# An antibody Fv against ribosomal protein bS18

How does an antibody grip a loop crowded with positive charges yet interrupted by greasy side chains? The small ribosomal subunit protein bS18 from Thermodesulfobacterium presents such a site, with extended backbone and a helical surface alongside.

Target sequence: MNDTLSIKRRFLTRKKVCKFCVDPNLKIDYKNPEILKPFLNEKGMIIHRKQTGTCAYHQRRLTTAIKRARIMALLPFVADIEME

Starting Fv: VH: QVQLVESGGGVVRPGRSLRLSCAASGFNFGQSDMNWVRQAPGKGLEWVAYISWFGTSKYYRDSVKGRFTISRDDSKNTLYLQMNSLRTEDTAVYYCARARLVDYDGDDDEDDREVWGLGTTVTVSS VL: DIVMTQSPLSLSVTPGEPASISCRSSQSLVDSDGDNWLDWYLQKPGHSPQLLIYLASKRLSGVPDRFSGSGSGTEYTLKISRVEAEDVGVYYCMQDGGTSPTFGQGTKLEIK

This is the structural model for those sequences.
């Protein structure tokens, strides 16, 4: 019985952590754009891991999945700056 | 602007059901952990339920387990609370709230701040 | 569940005078990093709750500096150095220290 390995759950105030590390049910999958969309900003750019708390390992997997989803037209590419 | 707006409250008899909705705007709802908190008339605040982003983890106060279900639809930026088998003690104003994030830098980012809705009133009476 | 006990439950204060609200938890709210997981909320009449102080002593940006929080372990205090008319409402302490969140009973602040 090792309570030091248990993740304490805080509900109203939470520490910024890698979501994929702490939730074993959360899978990075290019076929599921609903999981990927929150990691894109309003311009469709991938949000930096410092802002989301995503660890380096999962950020790499996430970037690959997003790029694959863009190729498969499941997610938009980066929005262009308004052109005249 | 960051905003949460609850709806779906009303007057119902004990044993009936209601579904509350919370419409979110102005922030990345898909990355947000969300809560329901209630306040009975003339009483204090009481936490009800929590849902992680993507809905893979859900937690409830003991008095509502098995009767209430928290859920979310990230494509609609909406949080839900399905309330079944309602009791008179469930009478309250229900608030949805975005969890605050705290990082080790101590920065006070707008995207990390706690946000509360305006509340929707549920009255359970015969 | 961790029981949060506030004192006093009602407070009537002359404008410009200080106010102090205490909050006691049934268990320590300190985590392994030394953080005290105790927040203070104000609910103004007719409004939803608003966060004032988090982690016992950290004032949220935009909250007037007349509000201060202190304490550790099981004993916490919110102080208002000079009460103003807009400070009227119900103050709640809330713990989120690794269990389900629980709130104190509330302290109603009124102006004399």
């Amino acid at each position: 019985m090792n309570d030091t390995l248990s993740i304490k759950r805080r509900f109203l105030t939470r520490k910024k952590v890698c979501k994929f590390c702490v939730d074993p049910n959360l899978k990075i999958d290019y076929k599921n754009p609903e999981i990927l969309k929150p990691f894109l900003n309003e311009k469709g750019m991938i949000i930096h891991r410092k802002q989301t708390g995503t660890c380096a390992y999962h950020q790499r997997r996430l970037t690959t999945a997003i790029k694959r989803a863009r190729i498969m037209a499941l997610l938009p590419f980066v929005a262009d700056i308004e052109m005249e | 602007q960051v905003q949460l707006v609850e709806s779906g409250g009303g007057v119902v008899r004990p044993g009936r059901s209601l579904r509350l909705s919370c419409a979110a705007s102005g922030f990345n709802f898909g990355q947000s952990d969300m809560n329901w908190v209630r306040q009975a008339p003339g009483k204090g605040l009481e936490w009800v339920a929590y849902i992680s982003w993507f809905g893979t983890s859900k937690y409830y106060r003991d008095s509502v387990k098995g009767r209430f279900t928290i859920s979310r639809d990230d494509s609609k930026n909406t949080l839900y609370l399905q309330m079944n088998s309602l009791r008179t003690e469930d009478t309250a104003v229900y608030y949805c709230a975005r969890a605050r994030l705290v990082d080790y830098d101590g920065d006070d980012d707008e995207d990390d701040r706690e946000v509360w809705g305006l509340g929707t009133t549920v009255t359970v009476s015969s | 569940d961790i029981v949060m006990t506030q004192s006093p439950l009602s407070l009537s204060v002359t404008p410009g005078e200080p106010a102090s609200i205490s909050c006691r938890s049934s268990q320590s709210l300190v985590d392994s990093d030394g953080d005290n997981w105790l927040d203070w909320y104000l609910q103004k009449p007719g409004h939803s709750p608003q966060l004032l102080i988090y982690l016992a002593s950290k004032r949220l940006s935009g909250v007037p500096d007349r509000f201060s929080g202190s304490g550790s372990g099981t004993e916490y205090t919110l102080k208002i150095s000079r009460v103003e008319a807009e400070d009227v409402g119900v103050y709640y302490c809330m713990q989120d220290g690794g269990t389900s969140p629980t709130f104190g009973q509330g302290t109603k602040l009124e102006i004399k």

All structures and binding outcomes here are computed, so experiments might show something different.

Binder residues carry H: or L: for the heavy or light chain, and unprefixed residues belong to the target. Numbering is sequential along each chain. Each variant is compared with its parent, the best design so far.

## H:p.Gln31Val

Problem: What happens when a CDR-H1 glutamine becomes a small, branched valine?

Solution: Predicted affinity is about the same, and the parent stays. H:Gln31 packs against Pro38 and hydrogen-bonds to its backbone. Valine keeps only the packing, suggesting that the bond is dispensable.

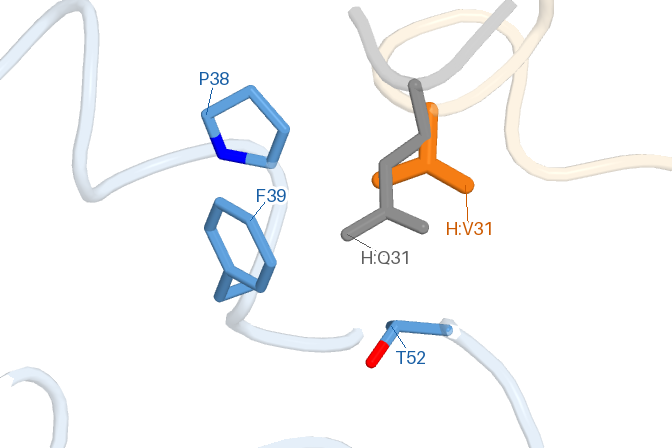
H:p.Gln31Val is shown with the old side chain in gray, the new in orange, and target Pro38, Phe39 and Thr52 in blue. Here and below, any dashes link polar atoms that lie close in one sampled model; the text counts only contacts that most of the models share.

## H:p.Asn35Ile

Problem: How does nonpolar isoleucine compare with asparagine in CDR-H1?

Solution: It is predicted to impair binding and is dropped. H:Asn35 hydrogen-bonds to the Phe11 backbone and nestles against Phe11 and Leu12. The variant cannot be placed reliably, so blaming the missing amide remains an inference.

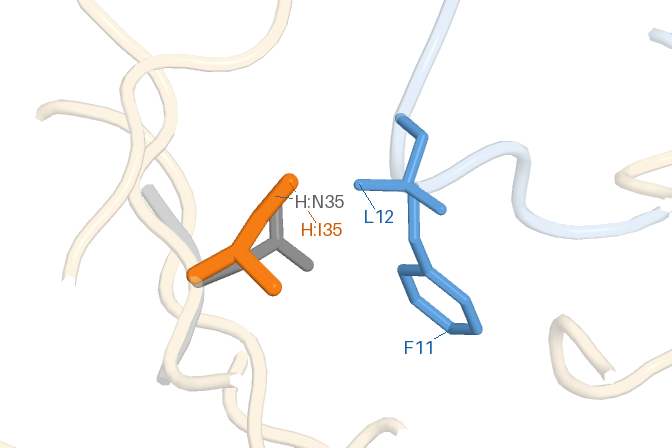
H:p.Asn35Ile is shown with target Phe11 and Leu12.

## H:p.Tyr104Gly

Problem: What follows from removing an entire aromatic side chain from CDR-H3?

Solution: Predicted binding hardly changes, so the parent remains. H:Tyr104 only grazes Lys15, and glycine makes no lasting contact. There is apparently little to lose.

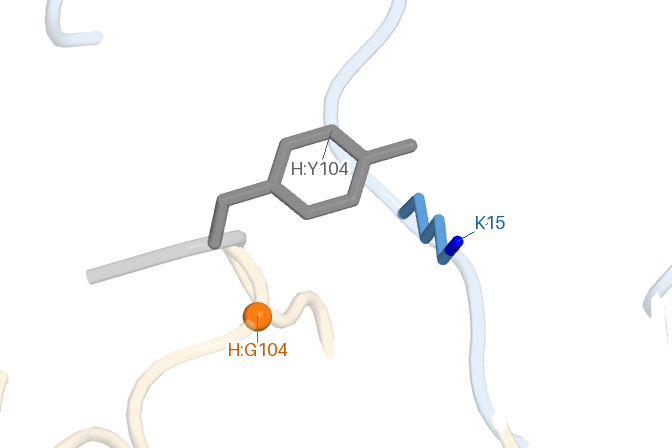
H:p.Tyr104Gly is shown with target Lys15.

## H:p.Asp112Gln

Problem: What if a CDR-H3 acid becomes a neutral amide?

Solution: Predicted affinity holds level, and aspartate stays. Its salt bridge to Lys16 gives way to glancing contacts with Lys16 and Gln51, and light-chain bridges to Lys15 also disappear. H:Asp109 now pairs with Lys16, which may compensate.

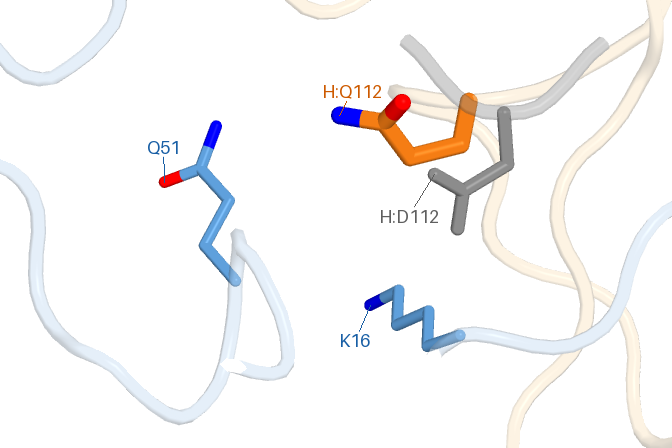
H:p.Asp112Gln is shown with target Lys16 and Gln51.

## H:p.Leu101Glu

Problem: What comes of replacing a CDR-H3 leucine with an acid?

Solution: Predicted affinity increases greatly, and this variant becomes the parent. H:Leu101 simply rests against Arg14. Glutamate lies against both Arg14 and Lys16 and forms salt bridges with Arg14 and Lys19. Its methylenes probably preserve the packing while its carboxylate answers the surrounding positive charge, outweighing a lost bridge between L:Asp31 and Arg10.

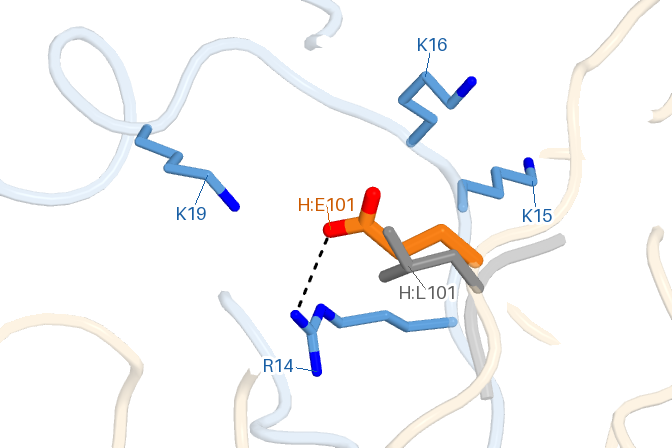
H:p.Leu101Glu is shown with target Arg14, Lys15, Lys16 and Lys19.

## H:p.Asn28Lys

Problem: How does a long, positive lysine fare in place of a CDR-H1 asparagine?

Solution: Predicted affinity decreases, so asparagine is retained. H:Asn28 hydrogen-bonds to the Pro38 backbone, whereas lysine finds no stable partner. H:Gln31 also loses its bonds to Lys19 and Pro38, and new CDR-H2 contacts with Asp23 and Asn25 seem insufficient repayment.

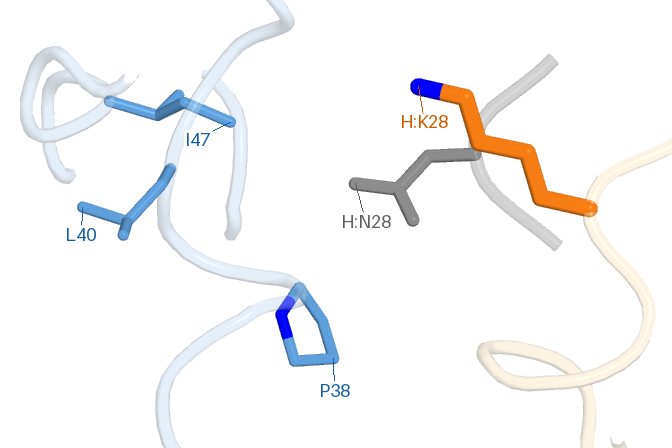
H:p.Asn28Lys is shown with target Pro38, Leu40 and Ile47.

## L:p.Asp96Trp

Problem: What does tryptophan do in place of a CDR-L3 aspartate?

Solution: It is predicted to impair binding severely and is discarded. L:Asp96 contacts Arg10 and hydrogen-bonds to the backbone of Phe11, Leu12 and Thr13. No trustworthy structure emerges for the variant, but a bulky indole is unlikely to reproduce that compact polar network.

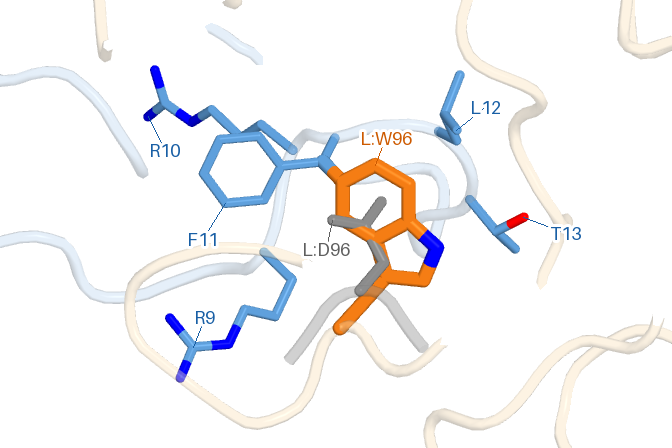
L:p.Asp96Trp is shown with target Arg9 through Thr13.

## L:p.Trp37Leu

Problem: What if a CDR-L1 tryptophan shrinks to leucine?

Solution: Predicted binding is essentially unchanged, and the parent stands. L:Trp37 spans Arg10, Thr13, Arg14 and Lys15, while leucine reaches only Arg10. Although L:Asp96 gains packing against Leu12, the contacts do not readily explain this tolerance.

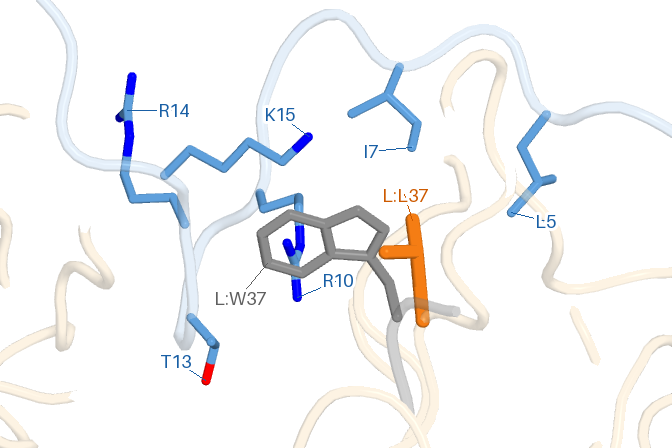
L:p.Trp37Leu is shown with target residues including Arg10, Thr13, Arg14 and Lys15.

## H:p.Gln31Leu

Problem: How does leucine behave at the CDR-H1 position already tested with valine?

Solution: It is predicted to improve binding and is carried forward. In this parent, H:Gln31 lies against Pro38 and Phe39. Leucine gives up the hydrogen bond to Pro38, keeps the backbone bond to Lys19, and extends the packing to Lys19 and Thr52. Being longer than valine, it plausibly covers this patch more fully, though valine's test used a different parent.

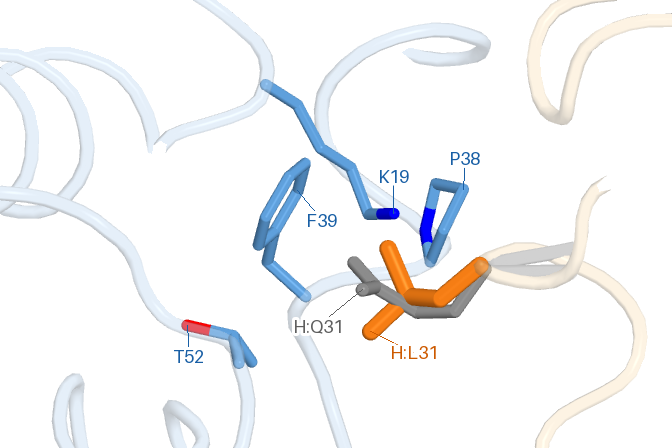
H:p.Gln31Leu is shown with target Lys19, Pro38, Phe39 and Thr52.

## H:p.Asp103Glu

Problem: What is the effect of lengthening a CDR-H3 acid by one methylene?

Solution: Predicted affinity stays about where it is, as does the parent. Either acid forms a salt bridge with Lys16, whose flexible side chain can presumably accommodate both lengths.

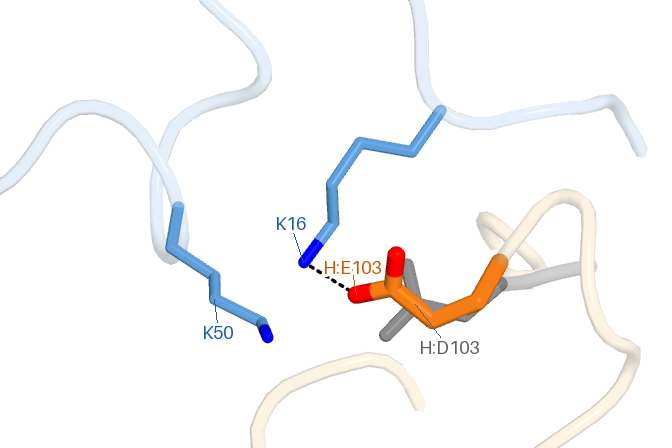
H:p.Asp103Glu is shown with target Lys16 and Lys50.

## H:p.Asp33Ile

Problem: What happens when a CDR-H1 aspartate becomes isoleucine?

Solution: Predicted affinity decreases, and the substitution is set aside. H:Asp33 both packs against Arg14 and pairs with its charge, while isoleucine offers only packing. H:Leu31 also loses its bond to Lys19 and its contact with Thr52, so the cost may be shared along the loop.

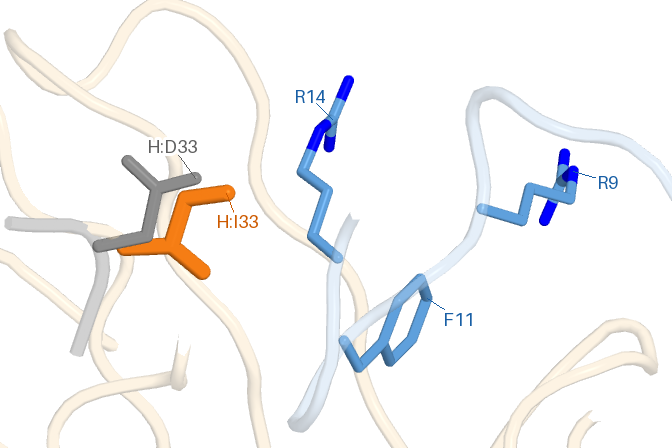
H:p.Asp33Ile is shown with target Arg9, Phe11 and Arg14.

## H:p.Asp33Thr

Problem: What about small, polar threonine at the same position?

Solution: This too is predicted to impair binding and is left behind. Threonine touches Arg14 without the salt bridge, and H:Leu31 suffers the same losses. A new hydrogen bond from H:Tyr50 to Arg14 apparently cannot make up the difference.

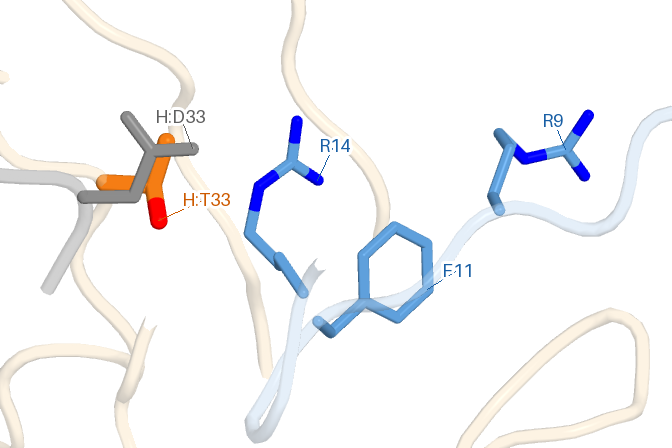
H:p.Asp33Thr is shown with target Arg9, Phe11 and Arg14.

## H:p.Asp33Tyr

Problem: What about large, aromatic tyrosine there?

Solution: Predicted affinity increases, giving a new parent. Tyrosine also forfeits the salt bridge, but it packs against Lys19 as well as Arg14, and H:Leu31 keeps its Thr52 contact. Elsewhere, H:Tyr50 bonds to Arg14 and L:Asp35 settles against Lys15. Charge at this position is therefore not essential. The ring may repay its loss by lying along the long basic side chains, as the shorter, beta-branched isoleucine and threonine cannot.

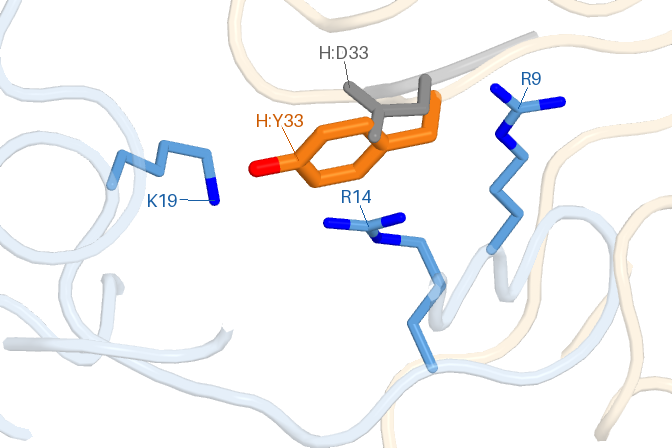
H:p.Asp33Tyr is shown with target Arg9, Arg14 and Lys19.

## H:p.Tyr104Glu

Problem: What results from exchanging the CDR-H3 tyrosine for another acid?

Solution: Predicted binding barely moves, and tyrosine stays. H:Tyr104 now rests against Lys15, but glutamate forms no persistent contact. Together with the glycine result, this suggests that the side chain contributes little.

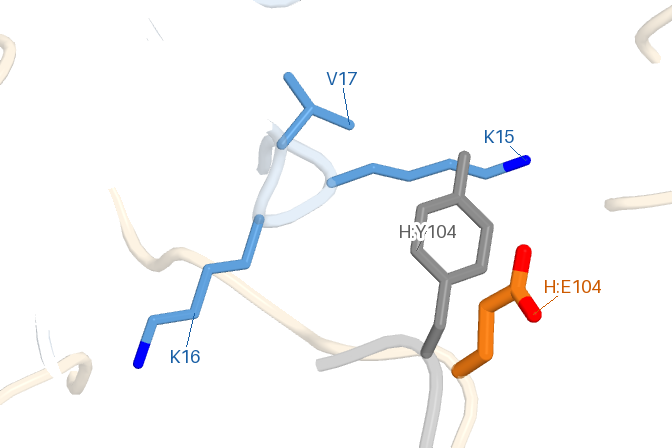
H:p.Tyr104Glu is shown with target Lys15, Lys16 and Val17.

## H:p.Tyr59Arg

Problem: How does arginine compare with tyrosine in CDR-H2?

Solution: Predicted affinity decreases sharply, so the parent is kept. H:Tyr59 packs against Arg9 and Phe11, and arginine retains only Phe11. Repulsion from Arg9 is a plausible cause. Farther away, H:Trp53 loses contact with Phe20 and Ile35, and H:Asn28 loses its bond to Pro38.

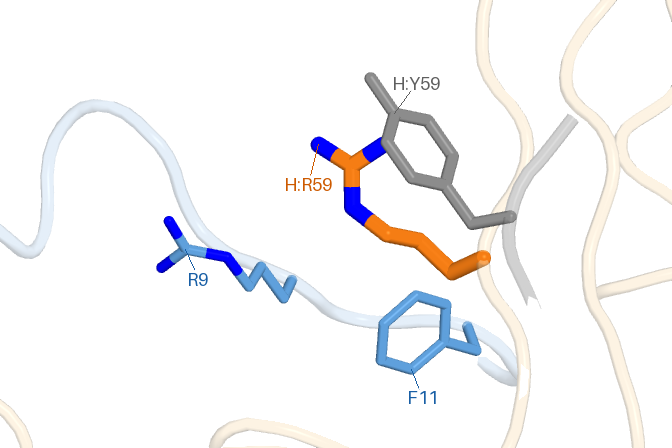
H:p.Tyr59Arg is shown with target Arg9 and Phe11.

## H:p.Leu31Asp

Problem: What if the CDR-H1 leucine becomes aspartate, similar in shape but charged?

Solution: The substitution is predicted to impair binding greatly and is rejected. Leucine's packing across Lys19, Pro38, Phe39 and Thr52 dwindles to faint contact with Lys19 and Pro38. This largely nonpolar patch accepts glutamine, valine and leucine, but probably cannot repay the cost of stripping water from a carboxylate.

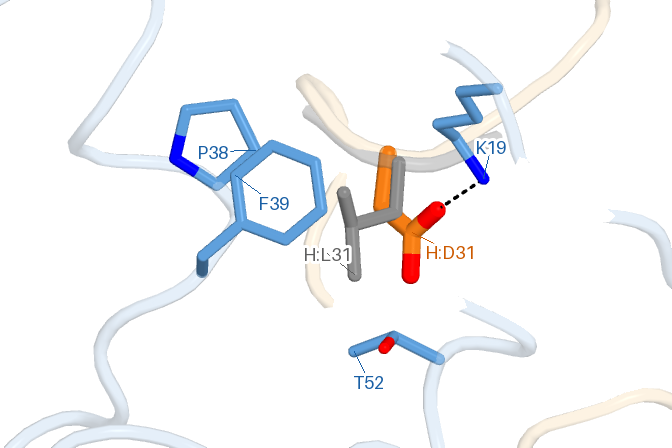
H:p.Leu31Asp is shown with target Lys19, Pro38, Phe39 and Thr52.

## L:p.Pro101Tyr

Problem: What follows when a CDR-L3 proline becomes tyrosine?

Solution: Predicted affinity decreases, and proline remains. Both residues pack against Phe11 and Leu12, and tyrosine even adds hydrogen bonds to their backbone. However, L:Phe103 loses contact with Leu12. Crowding or lost loop rigidity may be responsible, though the contacts alone do not settle it.

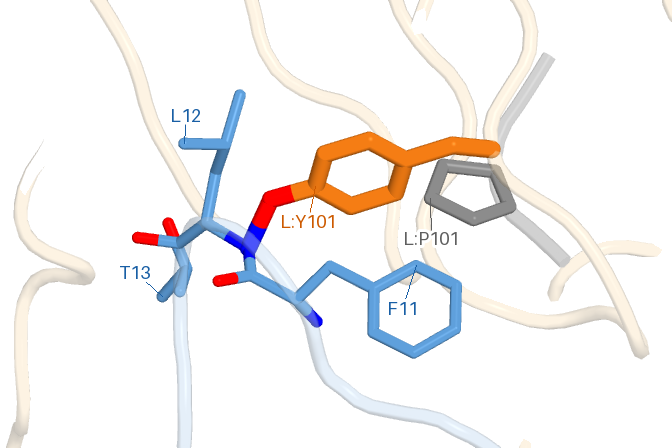
L:p.Pro101Tyr is shown with target Phe11, Leu12 and Thr13.

## H:p.Asn35Met

Problem: How does flexible methionine fare in place of this CDR-H1 asparagine?

Solution: Predicted affinity decreases steeply, and the parent is retained. Methionine still touches Leu12 but loses both the packing and the backbone hydrogen bond with Phe11. H:Trp53 also parts from Phe20 and Leu26. Since isoleucine is disfavored too, this position appears to need a small polar side chain.

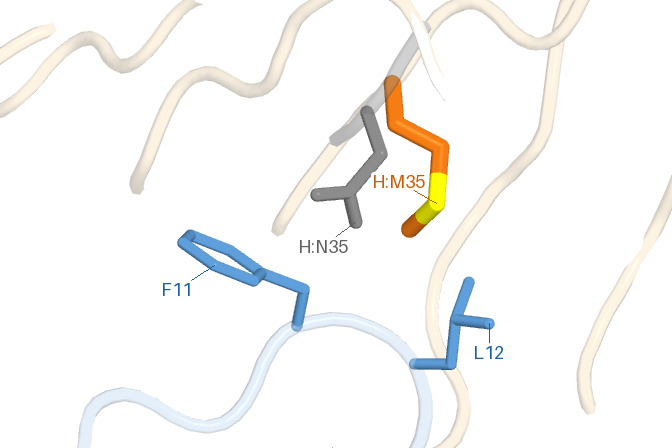
H:p.Asn35Met is shown with target Phe11 and Leu12.

## H:p.Gln31Leu + H:p.Asp33Tyr + H:p.Leu101Glu

The best design carries these three substitutions. Its predicted affinity is far above that of the starting Fv, and its interface is modelled with confidence.

Final Fv: VH: QVQLVESGGGVVRPGRSLRLSCAASGFNFGLSYMNWVRQAPGKGLEWVAYISWFGTSKYYRDSVKGRFTISRDDSKNTLYLQMNSLRTEDTAVYYCARAREVDYDGDDDEDDREVWGLGTTVTVSS VL: DIVMTQSPLSLSVTPGEPASISCRSSQSLVDSDGDNWLDWYLQKPGHSPQLLIYLASKRLSGVPDRFSGSGSGTEYTLKISRVEAEDVGVYYCMQDGGTSPTFGQGTKLEIK

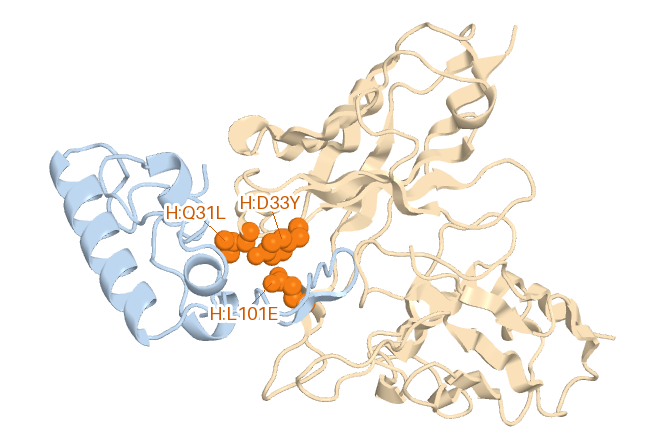
The final complex is shown with the target in pale blue, the binder in pale orange and the substituted side chains as orange spheres.

## What does this target want?

Around the basic stretch from Arg14 to Lys19, the predictions favor a well-placed acid, H:Glu101, together with an aromatic ring, H:Tyr33. Over Pro38 and Phe39, they favor a nonpolar side chain with the reach of H:Leu31, with H:Asn28 bonding to the backbone nearby. Around Phe11 and Leu12, they favor keeping the small hydrogen-bonding groups of H:Asn35 and L:Asp96, the compact L:Pro101 and the aromatic H:Tyr59.

H:Asp103, H:Tyr104, H:Asp112 and L:Trp37 tolerate the substitutions tried. The predictions argue against positive charge at H:28 or H:59, an acid at H:31, beta-branched residues at H:33, and greasier or bulkier replacements at H:35, L:96 and L:101. Even on so basic a target, added negative charge appears useful only where it can reach a partner.